# Tuning a helical minibinder against a Vibrio cupin

The target is a cupin domain-containing protein from Vibrio: MNKLIGFLSTTVLSFNVIAGGCPIGMEGATQFTPPTKKSGEIYVDIKAEVKLDDQAIAAEGWKYRTRTITFSPGAVVPVHSHDERPEMAMMKHGEVTIYETNCKEPYVMKQGDVYHNEVGISHWAVNDTDDFAVMYVTDLVKTESFPINK

The starting binder has 71 residues: GEDEDEEEDNDTLKNRAKYLAKKVKEVGGKSKYGDEMQKLLSELQKVIAKGDNFAKAFDLVQQLLALLKKA

The predicted pose of the binder on its target:
Amino acid sequence: MNKLIGFLSTTVLSFNVIAGGCPIGMEGATQFTPPTKKSGEIYVDIKAEVKLDDQAIAAEGWKYRTRTITFSPGAVVPVHSHDERPEMAMMKHGEVTIYETNCKEPYVMKQGDVYHNEVGISHWAVNDTDDFAVMYVTDLVKTESFPINK
Amino acid sequence: GEDEDEEEDNDTLKNRAKYLAKKVKEVGGKSKYGDEMQKLLSELQKVIAKGDNFAKAFDLVQQLLALLKKA
Repeated sequence: MNKLIGFLSTTVLSFNVIAGGCPIGMEGATQFTPPTKKSGEIYVDIKAEVKLDDQAIAAEGWKYRTRTITFSPGAVVPVHSHDERPEMAMMKHGEVTIYETNCKEPYVMKQGDVYHNEVGISHWAVNDTDDFAVMYVTDLVKTESFPINK
Repeated sequence: GEDEDEEEDNDTLKNRAKYLAKKVKEVGGKSKYGDEMQKLLSELQKVIAKGDNFAKAFDLVQQLLALLKKA
């Protein structure tokens, strides 16, 4: 039974490391097969939402929200993109390994690190530790387009 | 203490307790640590229900994780 998740000893790339995003020099197609289904336990709590309908930026039908996402040990968030859902995520506890389709190697986000998305990039996340991982995630979504668990 | 940044909100602790309850049930009597895990889980659920001692709840979560590794 082959798990699609690379539980490799993930190399923490030290070259020009920045919080979130593919390390400089590691751009290129991933060697890892993106998982398409969730595994383990992923808990999501919406902490706050703000509709943008009446905001000066004129973004009717949009909201931004902050959620917590809790990864159980070994849990996987499957591959997805943020082309229509801009996001920043900050690690509150533990660590997750981030894989991107246009990055040769995964990278680890540790407590205090911030992820941000780039257009055209799909990614997935794995908690390959034996502890929980918790992130605070703020994203912009169309109010009617994002059903639960999609 | 050294863990001053480990203050968590109640929702994420509840989620961890849900996970731990499932894992402790799966282990059950198969491990010599089963009774100890049940005792700690009950204490964790009480602390979370009161909602006024996040540091203790976090510590109980970590103790349960450590026991699960041994199981």

The site spans the target's strand residues Tyr43, Asp45, Lys47, Thr68, Lys92, His93 and Val134, plus loop residues Glu41, Ser72, Pro73, Asp130, Asp131 and Phe132. The binder meets it with an acidic N-terminal loop and helices 1 and 3, which converge on target Phe132. All structures and binding changes here come from a computer model's assessment of predicted interfaces, and none is measured.

Each round applies a few swaps to the incumbent, the best design so far, and is judged against it.

## The N-terminal loop and the helices around target Phe132

Round 1 tries E8F and N10K, and is predicted to be neutral. Binder Glu8 only grazes target His93, and the phenylalanine replacing it finds no lasting partner. Position 10, in helix 1, stays clear of the target either way. Binder Asn15 picks up target Thr70, but the starting design remains the incumbent.

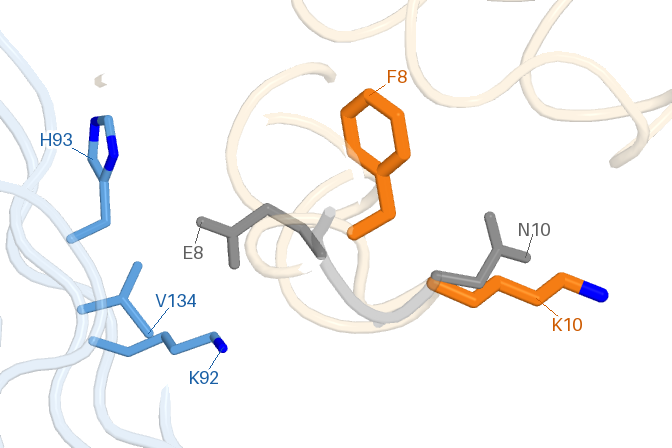
E8F and N10K near target Lys92, His93 and Val134, with old side chains in gray, new ones in orange and target residues in blue. Dashes in these pictures mark polar contacts in a single prediction; the text goes by what most predictions agree on, which may be fewer bonds.

Round 2 pairs R16L with Y19R and ranks far worse. Both sit in helix 1. Binder Arg16 rests on target Phe132, while Tyr19 nestles among target Glu41, Tyr43, Ser72, Pro73 and Phe132, with a backbone hydrogen bond to Tyr43. The variant cannot be placed reliably, so its contacts are unknown. Trading that broad ring for a flexible, charged chain is a plausible cause, though R16L may contribute.

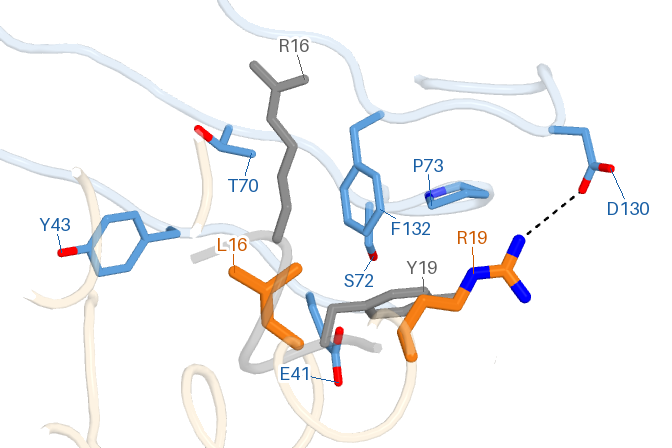
Y19R and R16L, with target Glu41, Tyr43, Pro73 and Phe132.

In round 3, E8R and L65F are predicted to be strongly deleterious. The original Leu65, in binder helix 3, lies against target Asp131 and Phe132, whereas Glu8 has little contact to lose. Again no trustworthy pose emerges. Arginine might be unwelcome near target Lys92, or phenylalanine might fit less well than leucine.

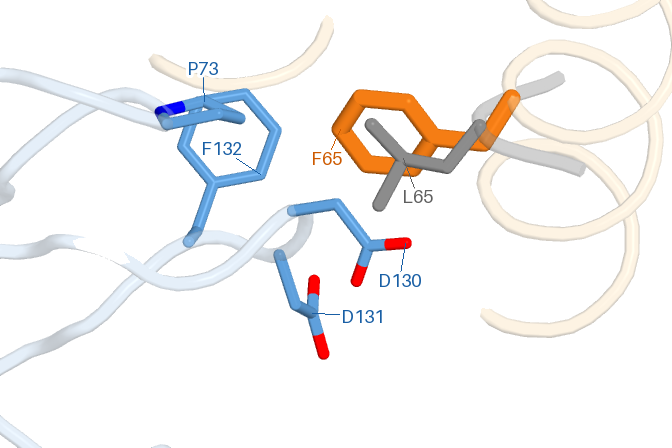
L65F beside target Pro73, Asp130, Asp131 and Phe132.

## The loop facing target Lys92 and His93

Round 4 combines E8F with R16M, and is predicted to boost binding. Binder Phe8 now settles against target Lys92, His93 and Val134, where glutamate merely brushed His93. Met16 keeps arginine's contact with target Phe132, using an uncharged chain that suits an aromatic neighbor. Binder Asp9 loses a hydrogen bond to target Tyr136, and Thr12 leaves target Thr68.

Since Phe8 found no partner in round 1, Met16 may help it seat, although that round also carried N10K. The pair shares the credit, and both swaps enter the new incumbent.

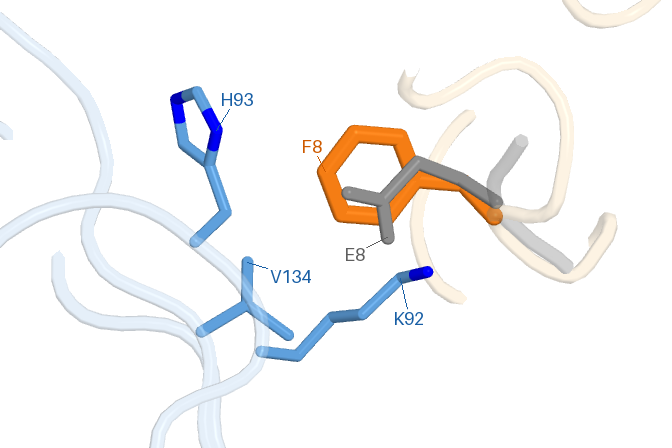
E8F with target Lys92, His93 and Val134.

Round 5 brings E7P, M16R and K22E, and the result ranks much worse. Binder Lys22 forms a salt bridge with target Glu41, so glutamate there turns attraction into likely repulsion. Pro7 gives up a faint contact with target Lys92. The restored Arg16 still reaches target Phe132, but binder Phe8 slips from target His93 and Val134 toward Tyr136. New contacts from binder Thr12 and Asn15 to target Thr68 and Thr70 evidently don't compensate.

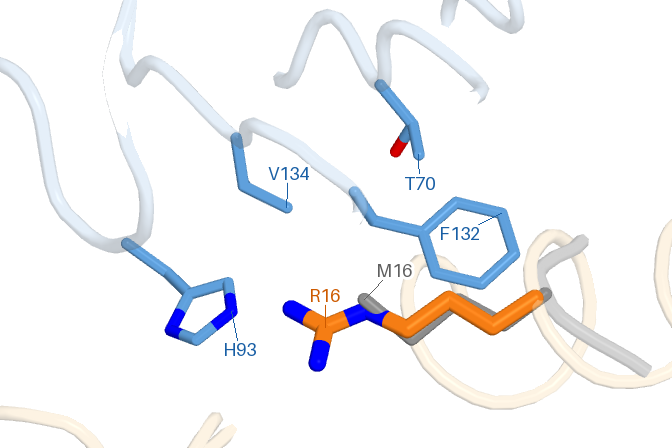
M16R among target Thr70, His93, Phe132 and Val134.

E7N, G29A and E36K make up round 6, which is predicted to be neutral. Binder Asn7 skims target Lys92 much as glutamate did, and also brushes Tyr136. Positions 29 and 36, in helices 1 and 2, don't engage the target before or after. The incumbent stays.

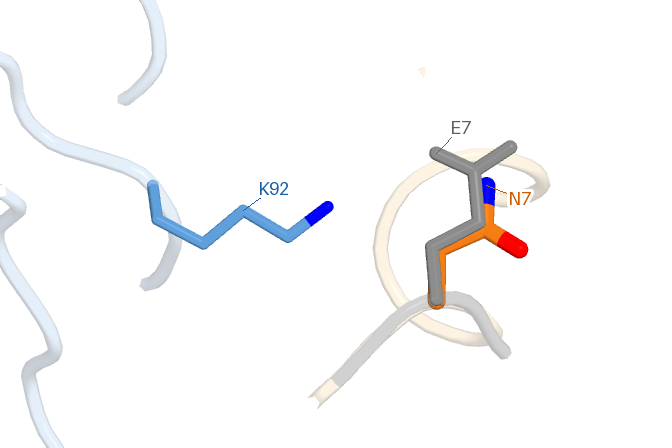
E7N next to target Lys92.

With E6K and E36K, round 7 leaves predicted binding about where it was. Neither binder position holds a contact as glutamate or lysine, which probably explains why even two charge reversals pass unnoticed. Neither is kept.

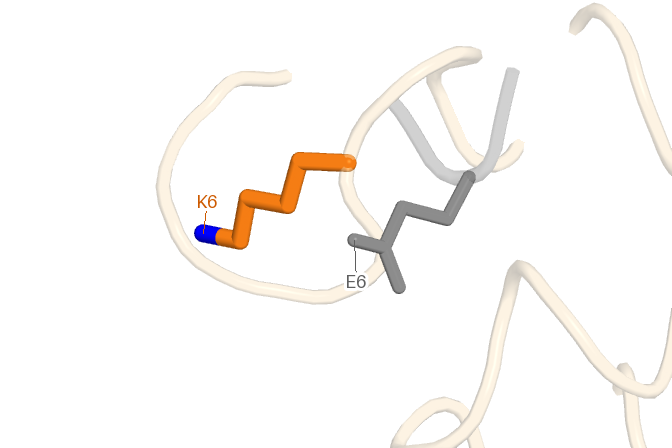
E6K, with the old binder overlaid on the new pose and no target residue near enough to draw.

## Helix 3 and the flanks of helix 1

Round 8 tests E7R, L65F and K69R, and ranks worse. Locally, each swap looks productive. Binder Arg7 makes a backbone hydrogen bond to target Lys92, Phe65 adds target Pro73 to leucine's partners, and Arg69 keeps the salt bridge to target Asp130 while also bonding to its backbone.

Elsewhere, though, binder Leu20 loses target Phe132, and Gln62 loses the hydrogen bond it makes to target Asp131 in the incumbent. The larger side chains may be prying their neighbors away.

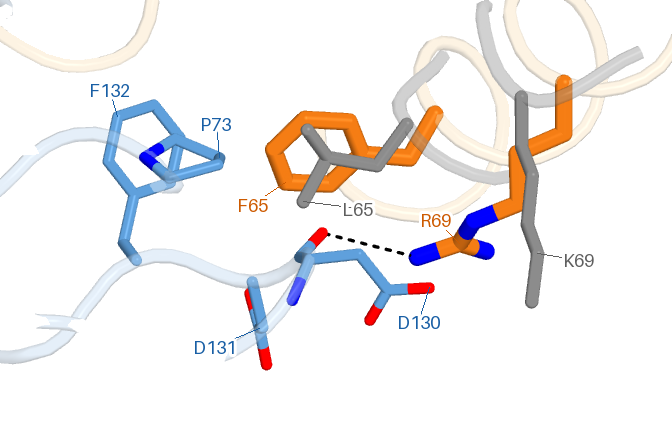
L65F and K69R with target Pro73, Asp130, Asp131 and Phe132.

For round 9 the swaps are K18E and Q38R, with a neutral prediction. Binder Lys18 only brushes target Tyr43 in the incumbent, and glutamate leans on it more fully, while position 38 stays out of contact. Charge seems to matter little at either position, and the incumbent is unchanged.

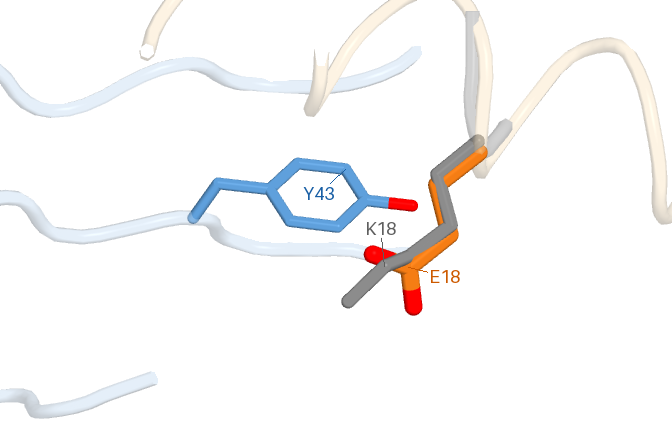
K18E beside target Tyr43.

F58S and L65M, in round 10, are predicted to diminish binding. Binder Phe58 lies against target His93, and the small, polar serine loses that contact. Binder Phe8 also lets go of target Lys92, so the two rings may support one patch together. Met65 keeps leucine's partners and adds target Pro73, but the bond from binder Gln62 to target Asp131 disappears, as it did in round 8. Either swap could be responsible.

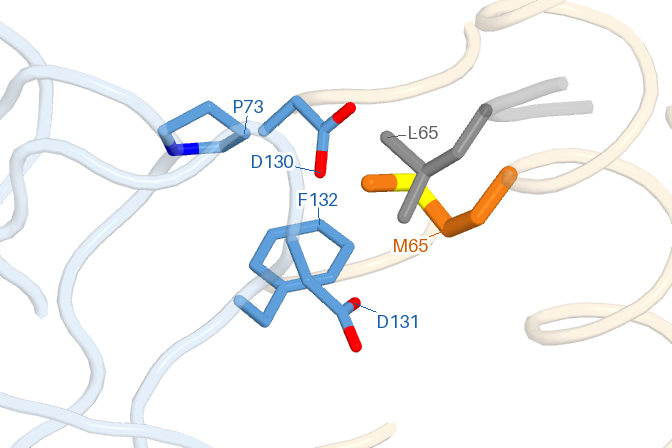
L65M near target Pro73, Asp131 and Phe132.

Round 11 makes D11N and L20Y, and takes a large step down the ranking. Binder Asp11 sits close to the like-charged target Asp45 but forms a salt bridge with target Lys47. Asparagine removes the repulsion along with the bridge, and hardly reaches Asp45. Binder Tyr20 still meets target Phe132, yet Leu65 loses that ring and Gln62 loses target Asp131. Both the missing bridge and crowding by tyrosine are reasonable suspects.

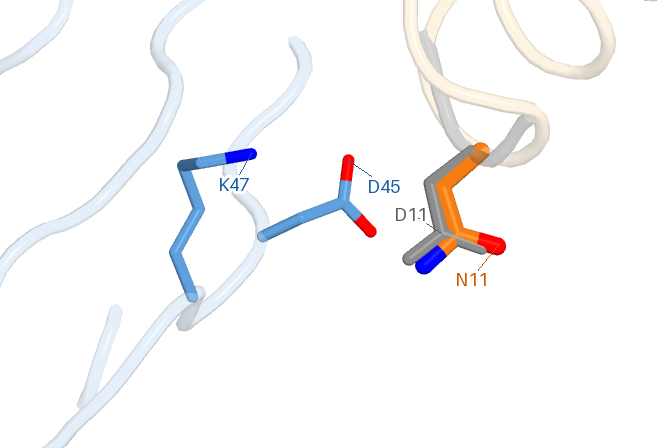
D11N with target Asp45 and Lys47.

## Helix 1 along target Tyr43 and Asp45

Round 12 introduces D9K, N15K and Y19I, which are predicted to be severely deleterious. In the incumbent, binder Asp9 pairs with target Lys47, Asn15 touches target Tyr43 and hydrogen-bonds to Asp45, and Tyr19 spans the patch from target Glu41 to Phe132. The model finds no dependable placement for the variant. With a charge reversed, a hydrogen-bonding amide replaced and a ring removed at once, the cause can't be singled out.

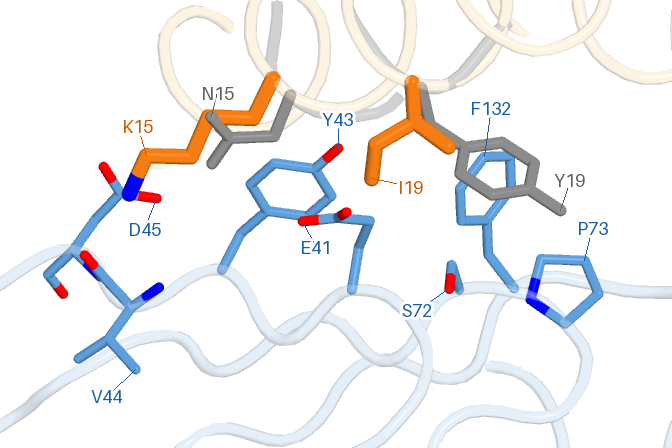
Y19I and N15K overlaid on the earlier design's pose, with target Glu41, Tyr43, Asp45 and Phe132.

Round 13, with D9E, Y19L and F58M, ranks worse. Binder Glu9 keeps the charge but loses the bridge to target Lys47, suggesting that side-chain length matters. Leu19 holds target Tyr43 and Phe132 and gains Thr70, but drops Glu41, Ser72 and Pro73. Met58 makes only glancing contact with target His93. Binder Lys18 and Lys22 draw closer to target Tyr43 and Glu41 respectively, while binder Phe8 leaves target Val134 and binder Asp11 eases off target Asp45.

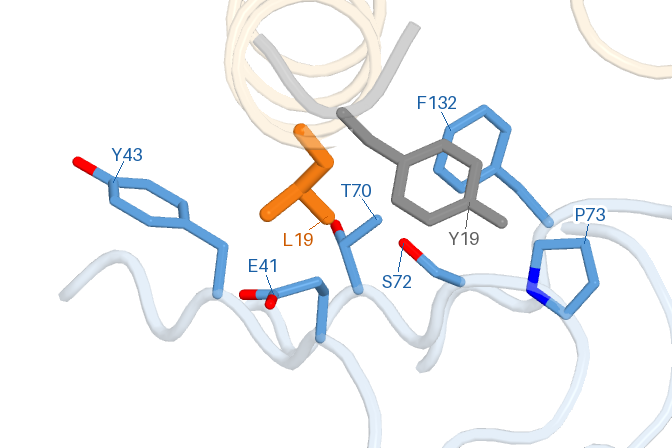
Y19L among target Glu41, Tyr43, Thr70, Ser72, Pro73 and Phe132.

Next, round 14 applies D5T, N15M and K18I, and predicted binding diminishes. Binder position 5 remains out of contact, and Ile18 is as marginal against target Tyr43 as lysine was. Met15 still touches Tyr43 but cannot supply asparagine's hydrogen bond to target Asp45, which makes it the likeliest cause. That acid also loses its snug contact with binder Asp11 and ends up near the like-charged binder Asp9.

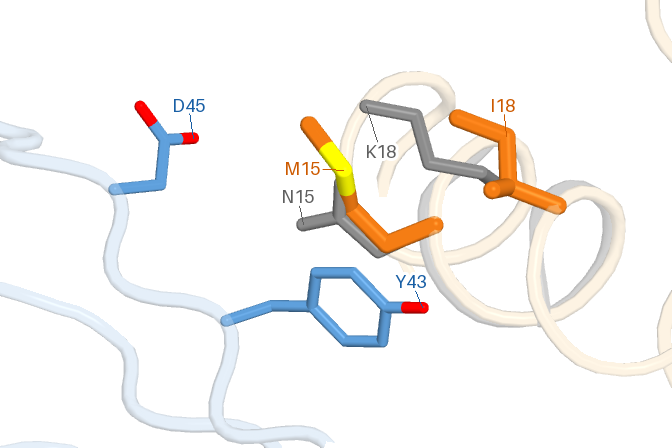
N15M and K18I with target Tyr43 and Asp45.

Round 15 tries E7D, M16I and Y19H, a set predicted to be deleterious. Binder Asp7 just grazes target Lys92, like the glutamate before it, and Ile16 keeps target Phe132. His19 retains most of tyrosine's partners and hydrogen-bonds to target Tyr43, but misses Pro73. The smaller ring or the stiffer, branched isoleucine may fit less well, though the contacts alone explain little.

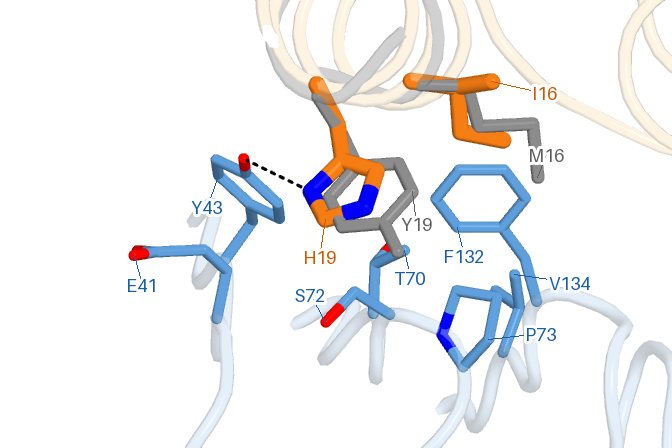
Y19H and M16I, with target Tyr43, Pro73, Phe132 and Val134.

## Binder position 7 and residues away from the target

Round 16 joins E7D, G29A and F54P, and is predicted to be beneficial. Binder Asp7 now makes a backbone hydrogen bond to target Lys92, where glutamate only skimmed it. Positions 29 and 54 have no lasting target contact before or after, so any effect is presumably indirect, perhaps through the shape or stability of helices 1 and 3.

No single swap can claim the gain. E7D made no such bond in round 15, G29A was part of a neutral set in round 6, and F54P is never tested alone. All three are carried forward.

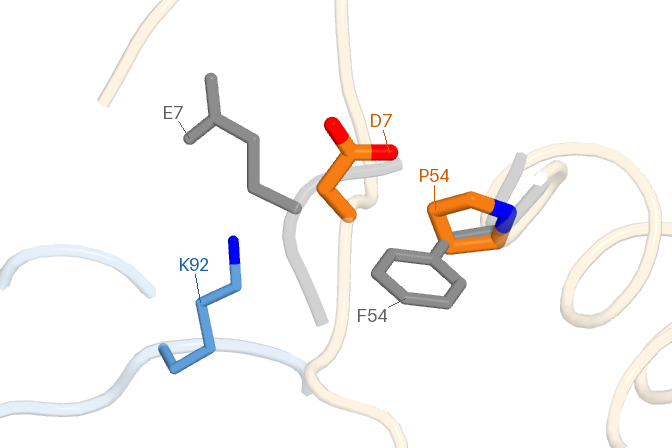
E7D and F54P, with target Lys92.

## The interface as a whole

The round 16 design is the overall best, carrying E7D, E8F, R16M, G29A and F54P: GEDEDEDFDNDTLKNMAKYLAKKVKEVGAKSKYGDEMQKLLSELQKVIAKGDNPAKAFDLVQQLLALLKKA

It ranks far better than the start, and its interface is predicted with confidence. In this model, binder Glu6 also hydrogen-bonds to target His93.

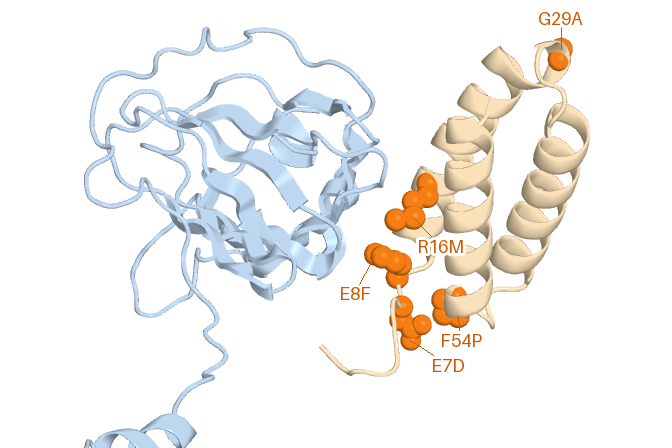
The final complex, with the target in pale blue, the binder in pale orange and side chains that differ from the start as orange spheres.

Because swaps always come in groups, the preferences for individual positions are inferences. The predictions favor a nonpolar collar around target Phe132, built from binder Met16, Tyr19, Leu20, Val61 and Leu65. Tyr19 also reaches across to target Tyr43 and Pro73, and every variant replacing it ranks worse. Aromatic rings at binder positions 8 and 58 suit target His93, with Phe8 also covering target Lys92 and Val134.

Around that core, the predictions favor matched polar partners: binder Asp9 and Asp11 for target Lys47, Asn15 for target Asp45, Lys22 for target Glu41, Gln62 for target Asp131 and Lys69 for target Asp130. Binder positions 10, 18, 36 and 38 appear tolerant of charge changes.

They argue against bulkier aromatics at binder positions 20 and 65, giving up the rings at 19 and 58, and disturbing the salt bridges. An extra contact counts for little when neighboring residues lose theirs.